Client: One glutamate on a strand of my target, the hydrogenase maturation factor HypA from Desulfomonile tiedjei, meets several side chains of my 71-residue minibinder at once. What surrounds it?

The target sequence is MHEMAIVQSIMEILEQQATLHNAKKIVRVSLEFGALTGVMPASIEFGFEVLSKGGIAEGAALDIHIIPIKLYCFDCKKEVTLEDYQPMCPVCSSTSVHIIQGRDEMRIASLEIEDGSS

The starting binder is QPEESPLRYRIYFDPDGNVKYVEVFAKRDNKNYVIFLDKNGKEIGEKELDPDISADEWSKLNYGEEVKALL

Backbone model:
Amino acid sequence: MHEMAIVQSIMEILEQQATLHNAKKIVRVSLEFGALTGVMPASIEFGFEVLSKGGIAEGAALDIHIIPIKLYCFDCKKEVTLEDYQPMCPVCSSTSVHIIQGRDEMRIASLEIEDGSS
Amino acid sequence: QPEESPLRYRIYFDPDGNVKYVEVFAKRDNKNYVIFLDKNGKEIGEKELDPDISADEWSKLNYGEEVKALL
């Protein structure tokens, strides 16, 4: 299951960050995913709840933001945001376009830590 | 044990996974503050908060615009 593997990778990063910052507990995690990754937020939330059990991020609040698809149209010379991917500018139908965001982003935007005594 | 260890703090990352800045929820002189640190841990600003605010309430606030002016 793709979302479970994604959450496993996120948990590894969270453990690394917790060690680096001497964190006692992670209390909030903010994630960003590109719309074209096809990630379902509910599946990420479920995987996070399962994989965080017994660990430093157990019970943490999870915020998920889906980064919308944005094209640059070379004919319109401007950015256009899409709800669904299409290979042409929705304004002028030009195929002279380039995806500038929303393709493959998978990242931790922020991490909230409750300070621990070393 | 440092006497000024913060109870809660929030690390913001750039798209490459490097620290962009940090927000620290802290009490100074019986007042609540959010303290802004740069990527090197240097204090670059602060904002006084409601004296009754809890860490959980602070956790829900967004200071991105204030920090952008400081960086």
């Amino acid at each position: 299951m793709h979302e479970m593997a994604i959450v496993q990778s996120i948990m590894e990063i969270l453990e690394q960050q917790a060690t680096l910052h001497n964190a006692k507990k992670i209390v909030r995690v903010s994630l960003e995913f590109g719309a074209l990754t096809g990630v379902m937020p509910a599946s990420i939330e479920f995987g996070f709840e399962v994989l965080s059990k017994g660990g430093i991020a157990e019970g943490a609040a999870l915020d998920i933001h889906i980064i919308p698809i944005k094209l640059y149209c070379f004919d319109c010379k401007k950015e256009v945001t899409l709800e669904d991917y299409q290979p042409m500018c929705p304004v002028c139908s030009s195929t002279s376009v380039h995806i500038i965001q929303g393709r493959d982003e998978m990242r931790i935007a922020s991490l909230e830590i409750e300070d621990g005594s070393s | 044990q440092p006497e000024e260890s913060p109870l809660r703090y929030r690390i913001y990352f750039d798209p490459d996974g490097n620290v962009k800045y940090v927000e620290v929820f802290a009490k100074r002189d019986n007042k609540n503050y959010v303290i802004f640190l740069d990527k090197n841990g240097k204090e670059i600003g602060e904002k006084e908060l409601d004296p009754d605010i809890s860490a959980d309430e602070w956790s829900k606030l967004n200071y991105g615009e204030e920090v952008k002016a400081l960086l």

Consultant: That is the target's E112. The binder's first strand pairs with the target's backbone from A109 to D115, and the binder's R8 and R10 form salt bridges with E112, while its helical W58 and S59 also reach that glutamate. Nearby lie the target's Q17 and H21 on a helix, and V27 and R28 on another strand. All the structures and outcomes here come from a prediction model, so real binding may differ.

Client: What does Y to H at binder position 9 do?

Consultant: The mutant scores about level with the starting design, which remains the running best. On the binder's first strand, Y9 hydrogen-bonds to the backbone of the target's H21. Histidine gives that up but touches and hydrogen-bonds to the target's D115, keeping the backbone pairing and packing with I113. One polar contact seems to replace another.

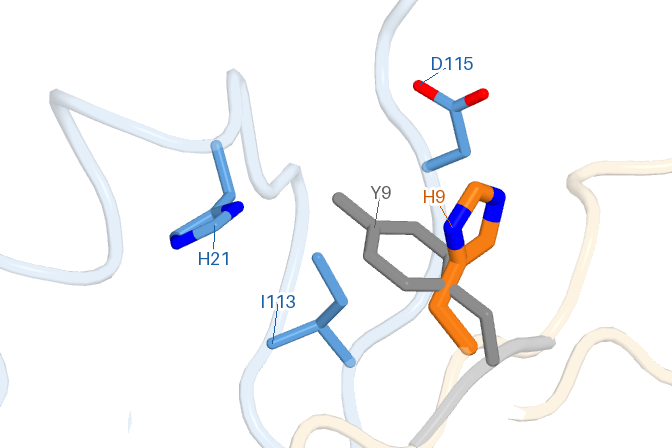
Y to H at position 9 beside the target's H21, I113 and D115, with the old side chain gray, the new one orange and target residues blue. Each close-up shows one of several predicted models, with close polar atoms joined by dashes; the text counts only contacts that most of the models share.

Client: And Y to W at position 9, with S to Y at position 59?

Consultant: Computed binding goes down. W9 also trades the target's H21 for D115. On the binder's helix, Y59 lies against the target's E112 but loses serine's hydrogen bonds to R28 and E112. The binder's W58 leaves E112 and its R8 stops packing against E114, though its F13 gains contact with A109. Either substitution could be responsible.

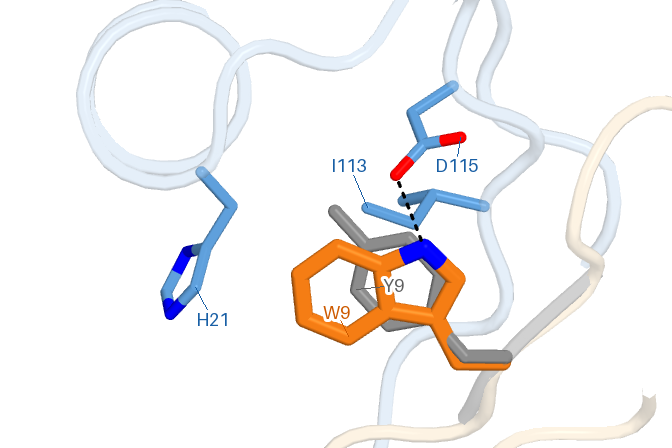
Y to W at position 9, with the target's H21, I113 and D115.

Client: What about L to F at position 7 and R to M at position 8?

Consultant: This mutant is expected to be a weaker binder. F7 loses the backbone hydrogen bond to the target's D115. M8 still rests on the target's V27 but has no charge to pair with E112. The binder's Y9 and S59 lose their side-chain hydrogen bonds too, so the disturbance appears to spread.

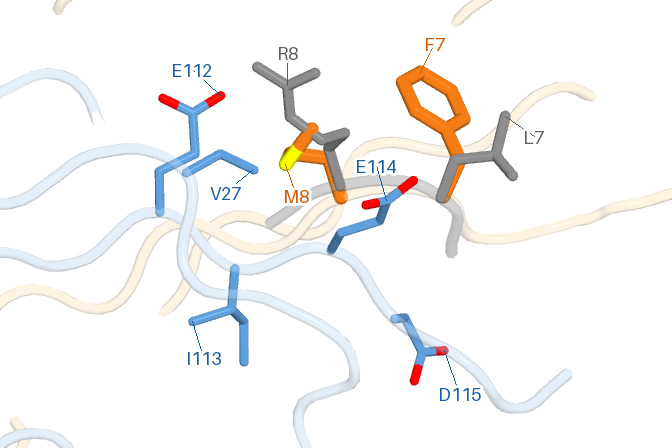
L to F at position 7 and R to M at position 8, with the target's V27 and E112 through D115.

Client: How does R to W at position 8 fare alone?

Consultant: It scores far below the running best. Tryptophan covers the target's V27 and E114 as arginine does, but cannot form the salt bridge with E112. The binder's W58 also loses E112, and its S59 loses R28. I infer that greasy contact cannot replace a positive charge between these glutamates.

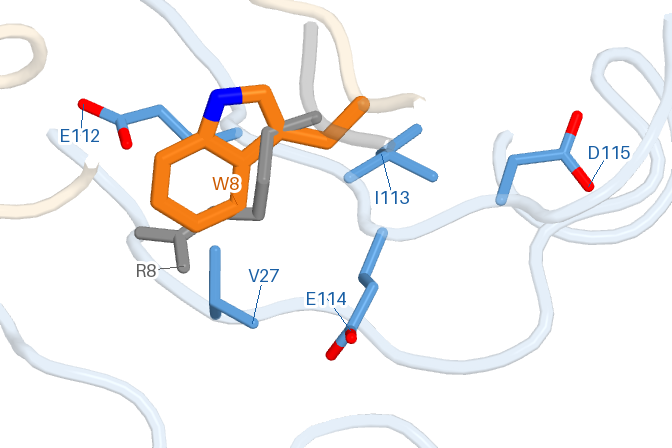
R to W at position 8, with the target's V27 and E112 through D115.

Client: Take R to V at position 10 with F to H at position 13.

Consultant: Computed binding drops sharply, and the model cannot place this binder with confidence, so its new contacts are unknown. In the running best, R10 pairs with the target's E112, and F13 nestles among Q17, I108, S110 and L111. Removing a charge and making a hydrophobic ring polar could each hurt, but I cannot separate them.

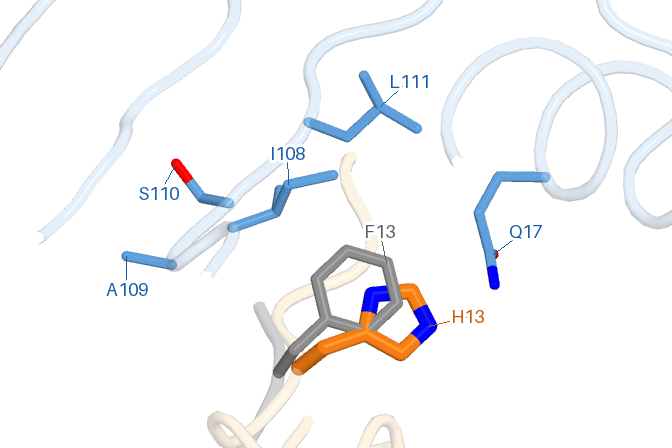
F to H at position 13, laid onto the earlier design's pose, with the target's Q17 and I108 through L111.

Client: What happens with S to I at position 5 and Y to K at position 9?

Consultant: The mutant scores above the starting design and becomes the running best, with both substitutions carried forward. K9 gives up the hydrogen bond to the target's H21, holds on to I113 and forms a salt bridge with D115. The binder's R8 adds one with E114. Position 5 has no lasting target contact before or after. Extra positive charge beside this acidic stretch is a plausible explanation, though lysine's share is not isolated.

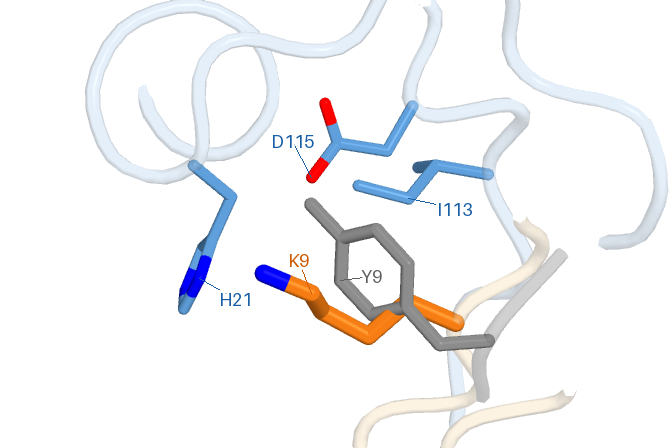
Y to K at position 9, with the target's H21, I113 and D115.

Client: From there, what of L to I at position 7 and R to Y at position 8?

Consultant: Computed binding falls. I7 keeps the backbone hydrogen bond to the target's D115 but no longer leans on that residue. Y8 preserves packing with the target's V27 and E114 while giving up the salt bridges to E112 and E114. The missing charge probably matters, although position 7 may contribute.

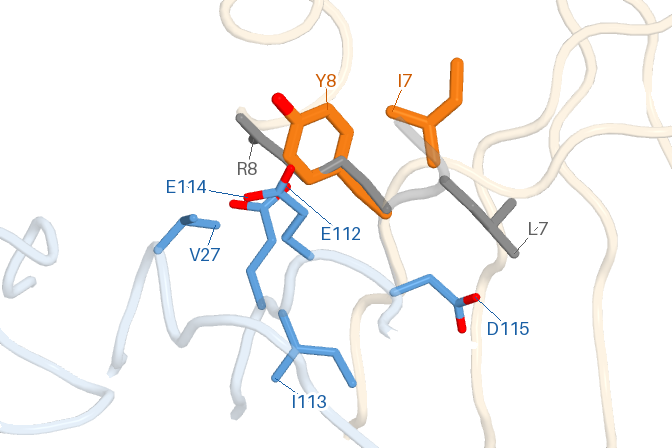
L to I at position 7 and R to Y at position 8, with the target's V27 and E112 through D115.

Client: And L to V at position 7 with R to S at position 8?

Consultant: That is expected to be a much weaker binder. Both smaller residues only graze the target. Position 7 loses its backbone bond to the target's D115, position 8 loses its packing and salt bridges, and even the binder's R10 loses its bridge to E112. This end of the strand seems to loosen.

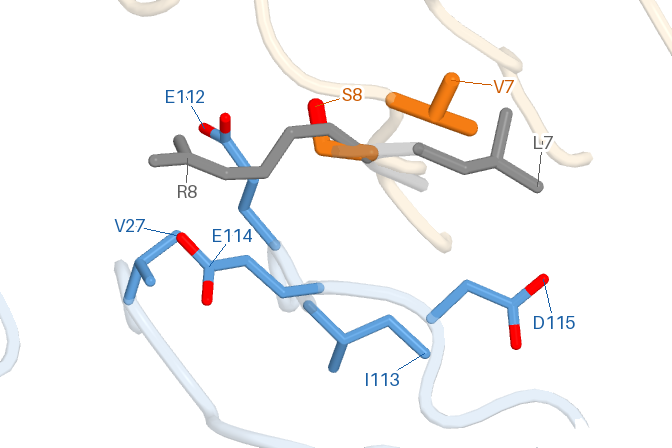
L to V at position 7 and R to S at position 8, with the target's V27 and E112 through D115.

Client: What does R to W at position 8 do now that the binder has K9?

Consultant: Again it scores far below the running best. W8 touches only the target's E114, with the salt bridges and V27 contact gone. The binder's W58 and S59 also lose their hold on the target. A lysine next door apparently cannot cover for the arginine.

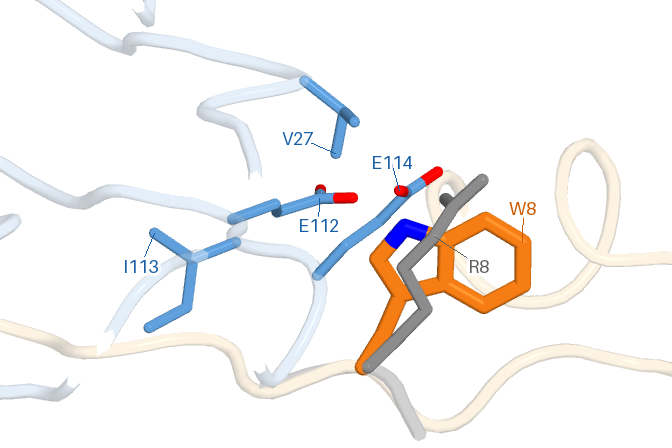
R to W at position 8, with the target's V27 and E112 through E114.

Client: How about P to K at position 15?

Consultant: Computed binding is essentially unchanged, and proline stays. Either residue in this binder loop lies against the target's R107. Elsewhere, the binder's R8 gains packing with E112 and its S59 loses the bond to R28. The position seems tolerant, perhaps because it sits at the rim of the interface.

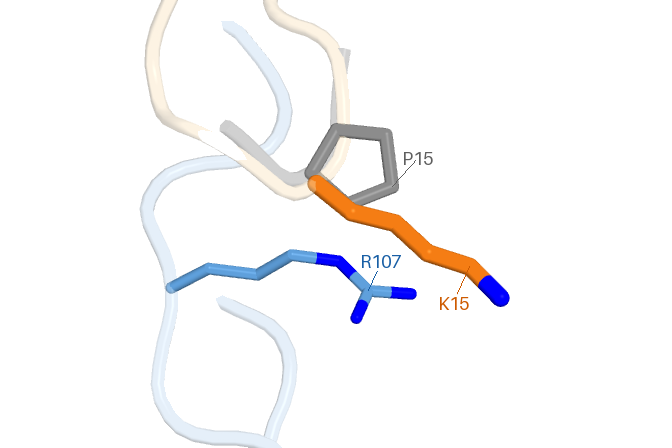
P to K at position 15, with the target's R107.

Client: What about S to Y at position 59 by itself?

Consultant: It scores below the running best. Serine's small hydroxyl links the target's R28 and E112, whereas tyrosine merely rests on E112. The binder's W58 and R8 lose packing with E112 and E114 respectively, as in the earlier mutant containing Y59. The ring may crowd a spot better suited to a small polar group.

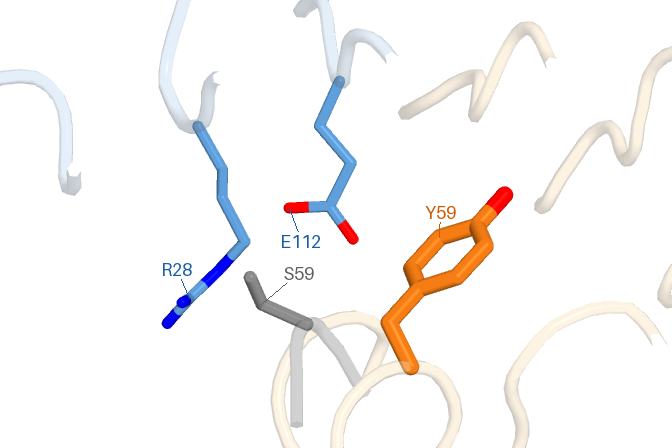
S to Y at position 59, with the target's R28 and E112.

Client: And F to E at position 13?

Consultant: The mutant is expected to be a weaker binder. The backbone hydrogen bond to the target's A109 survives, but all the ring's packing against Q17, I108, S110 and L111 disappears. New contacts from the binder's R8 and I11 do not make up for it. A carboxylate is probably a poor match for this partly hydrophobic patch.

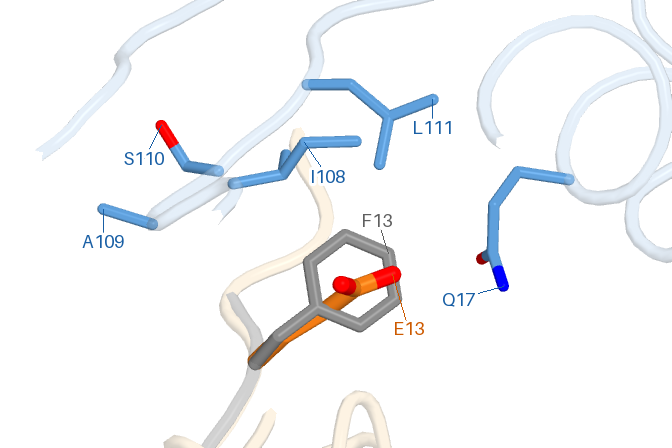
F to E at position 13, with the target's Q17 and I108 through L111.

Client: What comes of K to Y at position 9 with S to R at position 59?

Consultant: Computed binding goes down a long way. Y9 touches the target's I113 and D115 but forms no salt bridge. R59 loses serine's hydrogen bonds and brings a positive charge close to the target's R28. Lost attraction and added repulsion may both contribute, so positive charge need not help everywhere around E112.

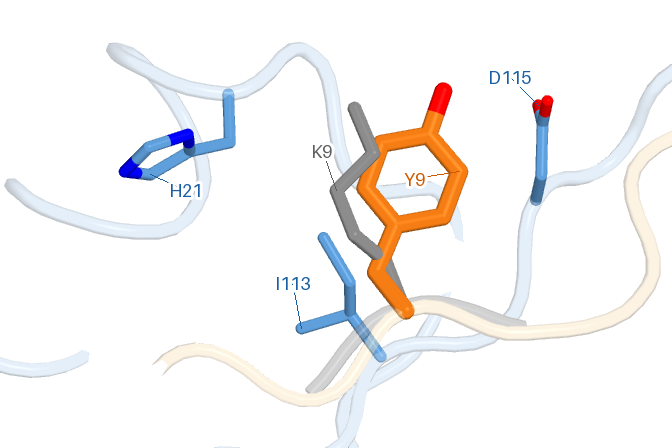
K to Y at position 9, with the target's H21, I113 and D115.

Client: Consider R to I at position 8 with I to T at position 11.

Consultant: The pair scores well below the running best. I8 only brushes the target's strand, without arginine's salt bridges or V27 contact. T11, farther along the binder's strand, keeps its backbone bond to the target's L111 but loses packing against H21. Both reduce side-chain contact, and neither can take the blame alone.

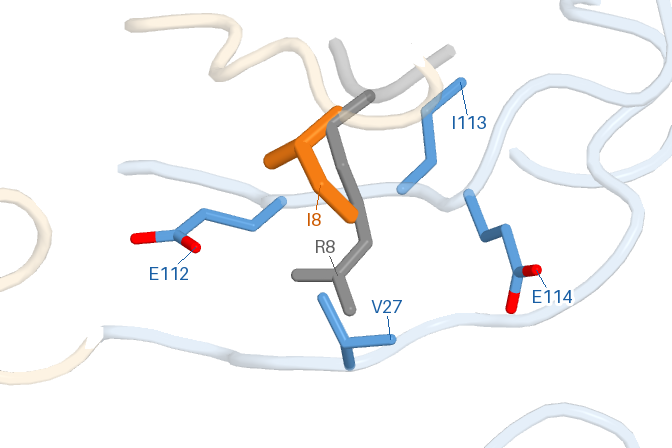
R to I at position 8, with the target's V27 and E112 through E114.

Client: What does R to K at position 8 do?

Consultant: Computed binding goes down even with the charge preserved. K8 bridges to the target's E112 but loses the E114 bridge and the V27 contact. The binder's K9 also loses its bridge to D115, and its S59 the bond to R28. Arginine's longer reach and broad, flat tip probably span this site better than lysine's single amine.

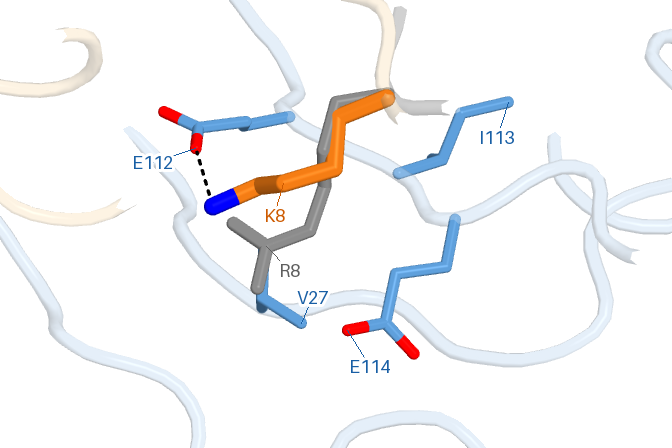
R to K at position 8, with the target's V27 and E112 through E114.

Client: And P to I at position 6?

Consultant: This is expected to be a stronger binder, and it becomes the running best. Proline, near the start of the binder's strand, makes no consistent target contact, while isoleucine packs against the target's D115. That contact may explain the gain, as may isoleucine's greater liking for strand geometry.

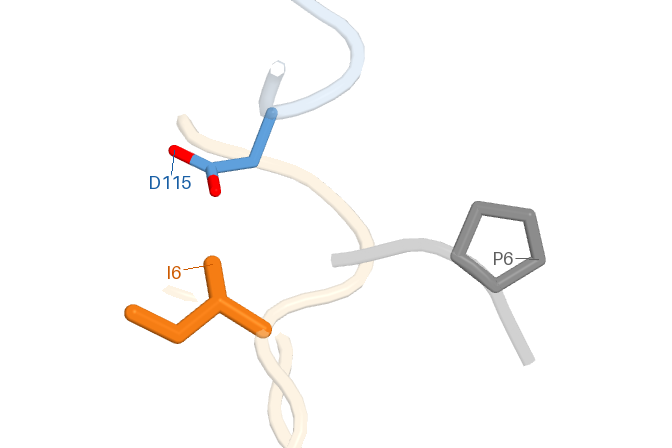
P to I at position 6, with the old binder laid onto the new pose beside the target's D115.

Client: What about R to E at position 8 with V to W at position 19?

Consultant: It scores far below the running best. E8 puts a negative charge near the target's E112 and E114, losing the salt bridge and V27 contact. In a binder loop, V19 hardly reaches the target's H21, whereas W19 packs against it and adds a hydrogen bond. Repulsion plausibly outweighs any benefit there, but tryptophan's own effect is unknown.

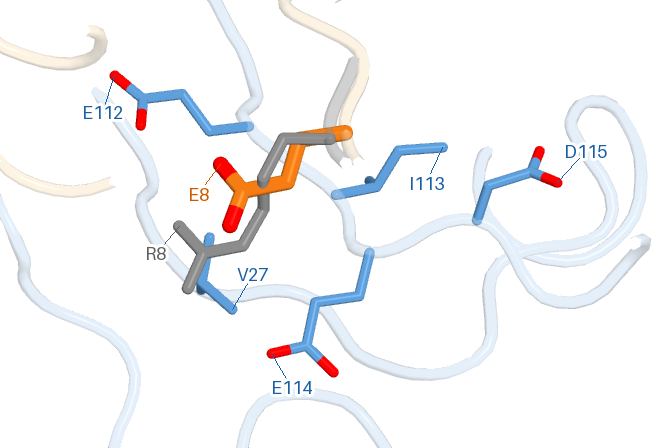
R to E at position 8, with the target's V27 and E112 through D115.

Client: Which design comes out best overall?

Consultant: The one carrying S to I at position 5, P to I at position 6 and Y to K at position 9. It scores far above the start, and its interface is predicted with confidence.

Its sequence is QPEEIILRKRIYFDPDGNVKYVEVFAKRDNKNYVIFLDKNGKEIGEKELDPDISADEWSKLNYGEEVKALL

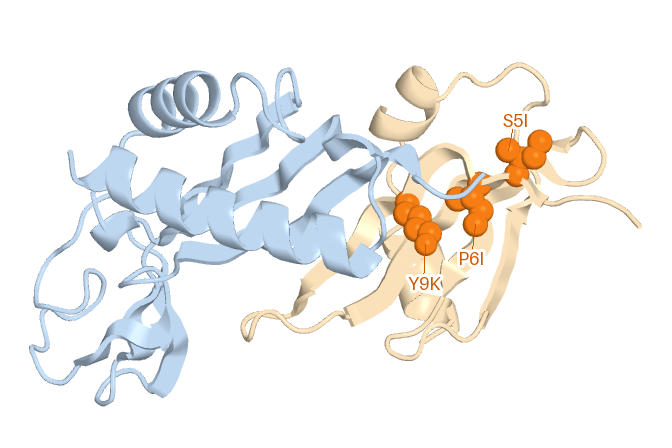
The final complex, with the target pale blue, the binder pale orange and side chains that differ from the start as orange spheres.

Client: So what does this target want from a binder?

Consultant: The predictions favor a strand paired with the target's backbone and presenting positive charges to its acidic stretch. Binder position 8 has the clearest preference, for arginine reaching across V27, E112 and E114. R10 beside E112 and K9 beside D115 fit that pattern, though their evidence comes from paired substitutions.

The predictions also favor isoleucine at binder position 6, a hydrophobic ring at 13 against the target's I108 and L111, and a small hydrogen-bonding residue at 59 between R28 and E112. The binder's I11, Y12 and W58 add packing, with their individual worth untested, while position 15 looks flexible. They argue against replacing R8, even with lysine, against an acid at position 13, and against bulk or positive charge at position 59.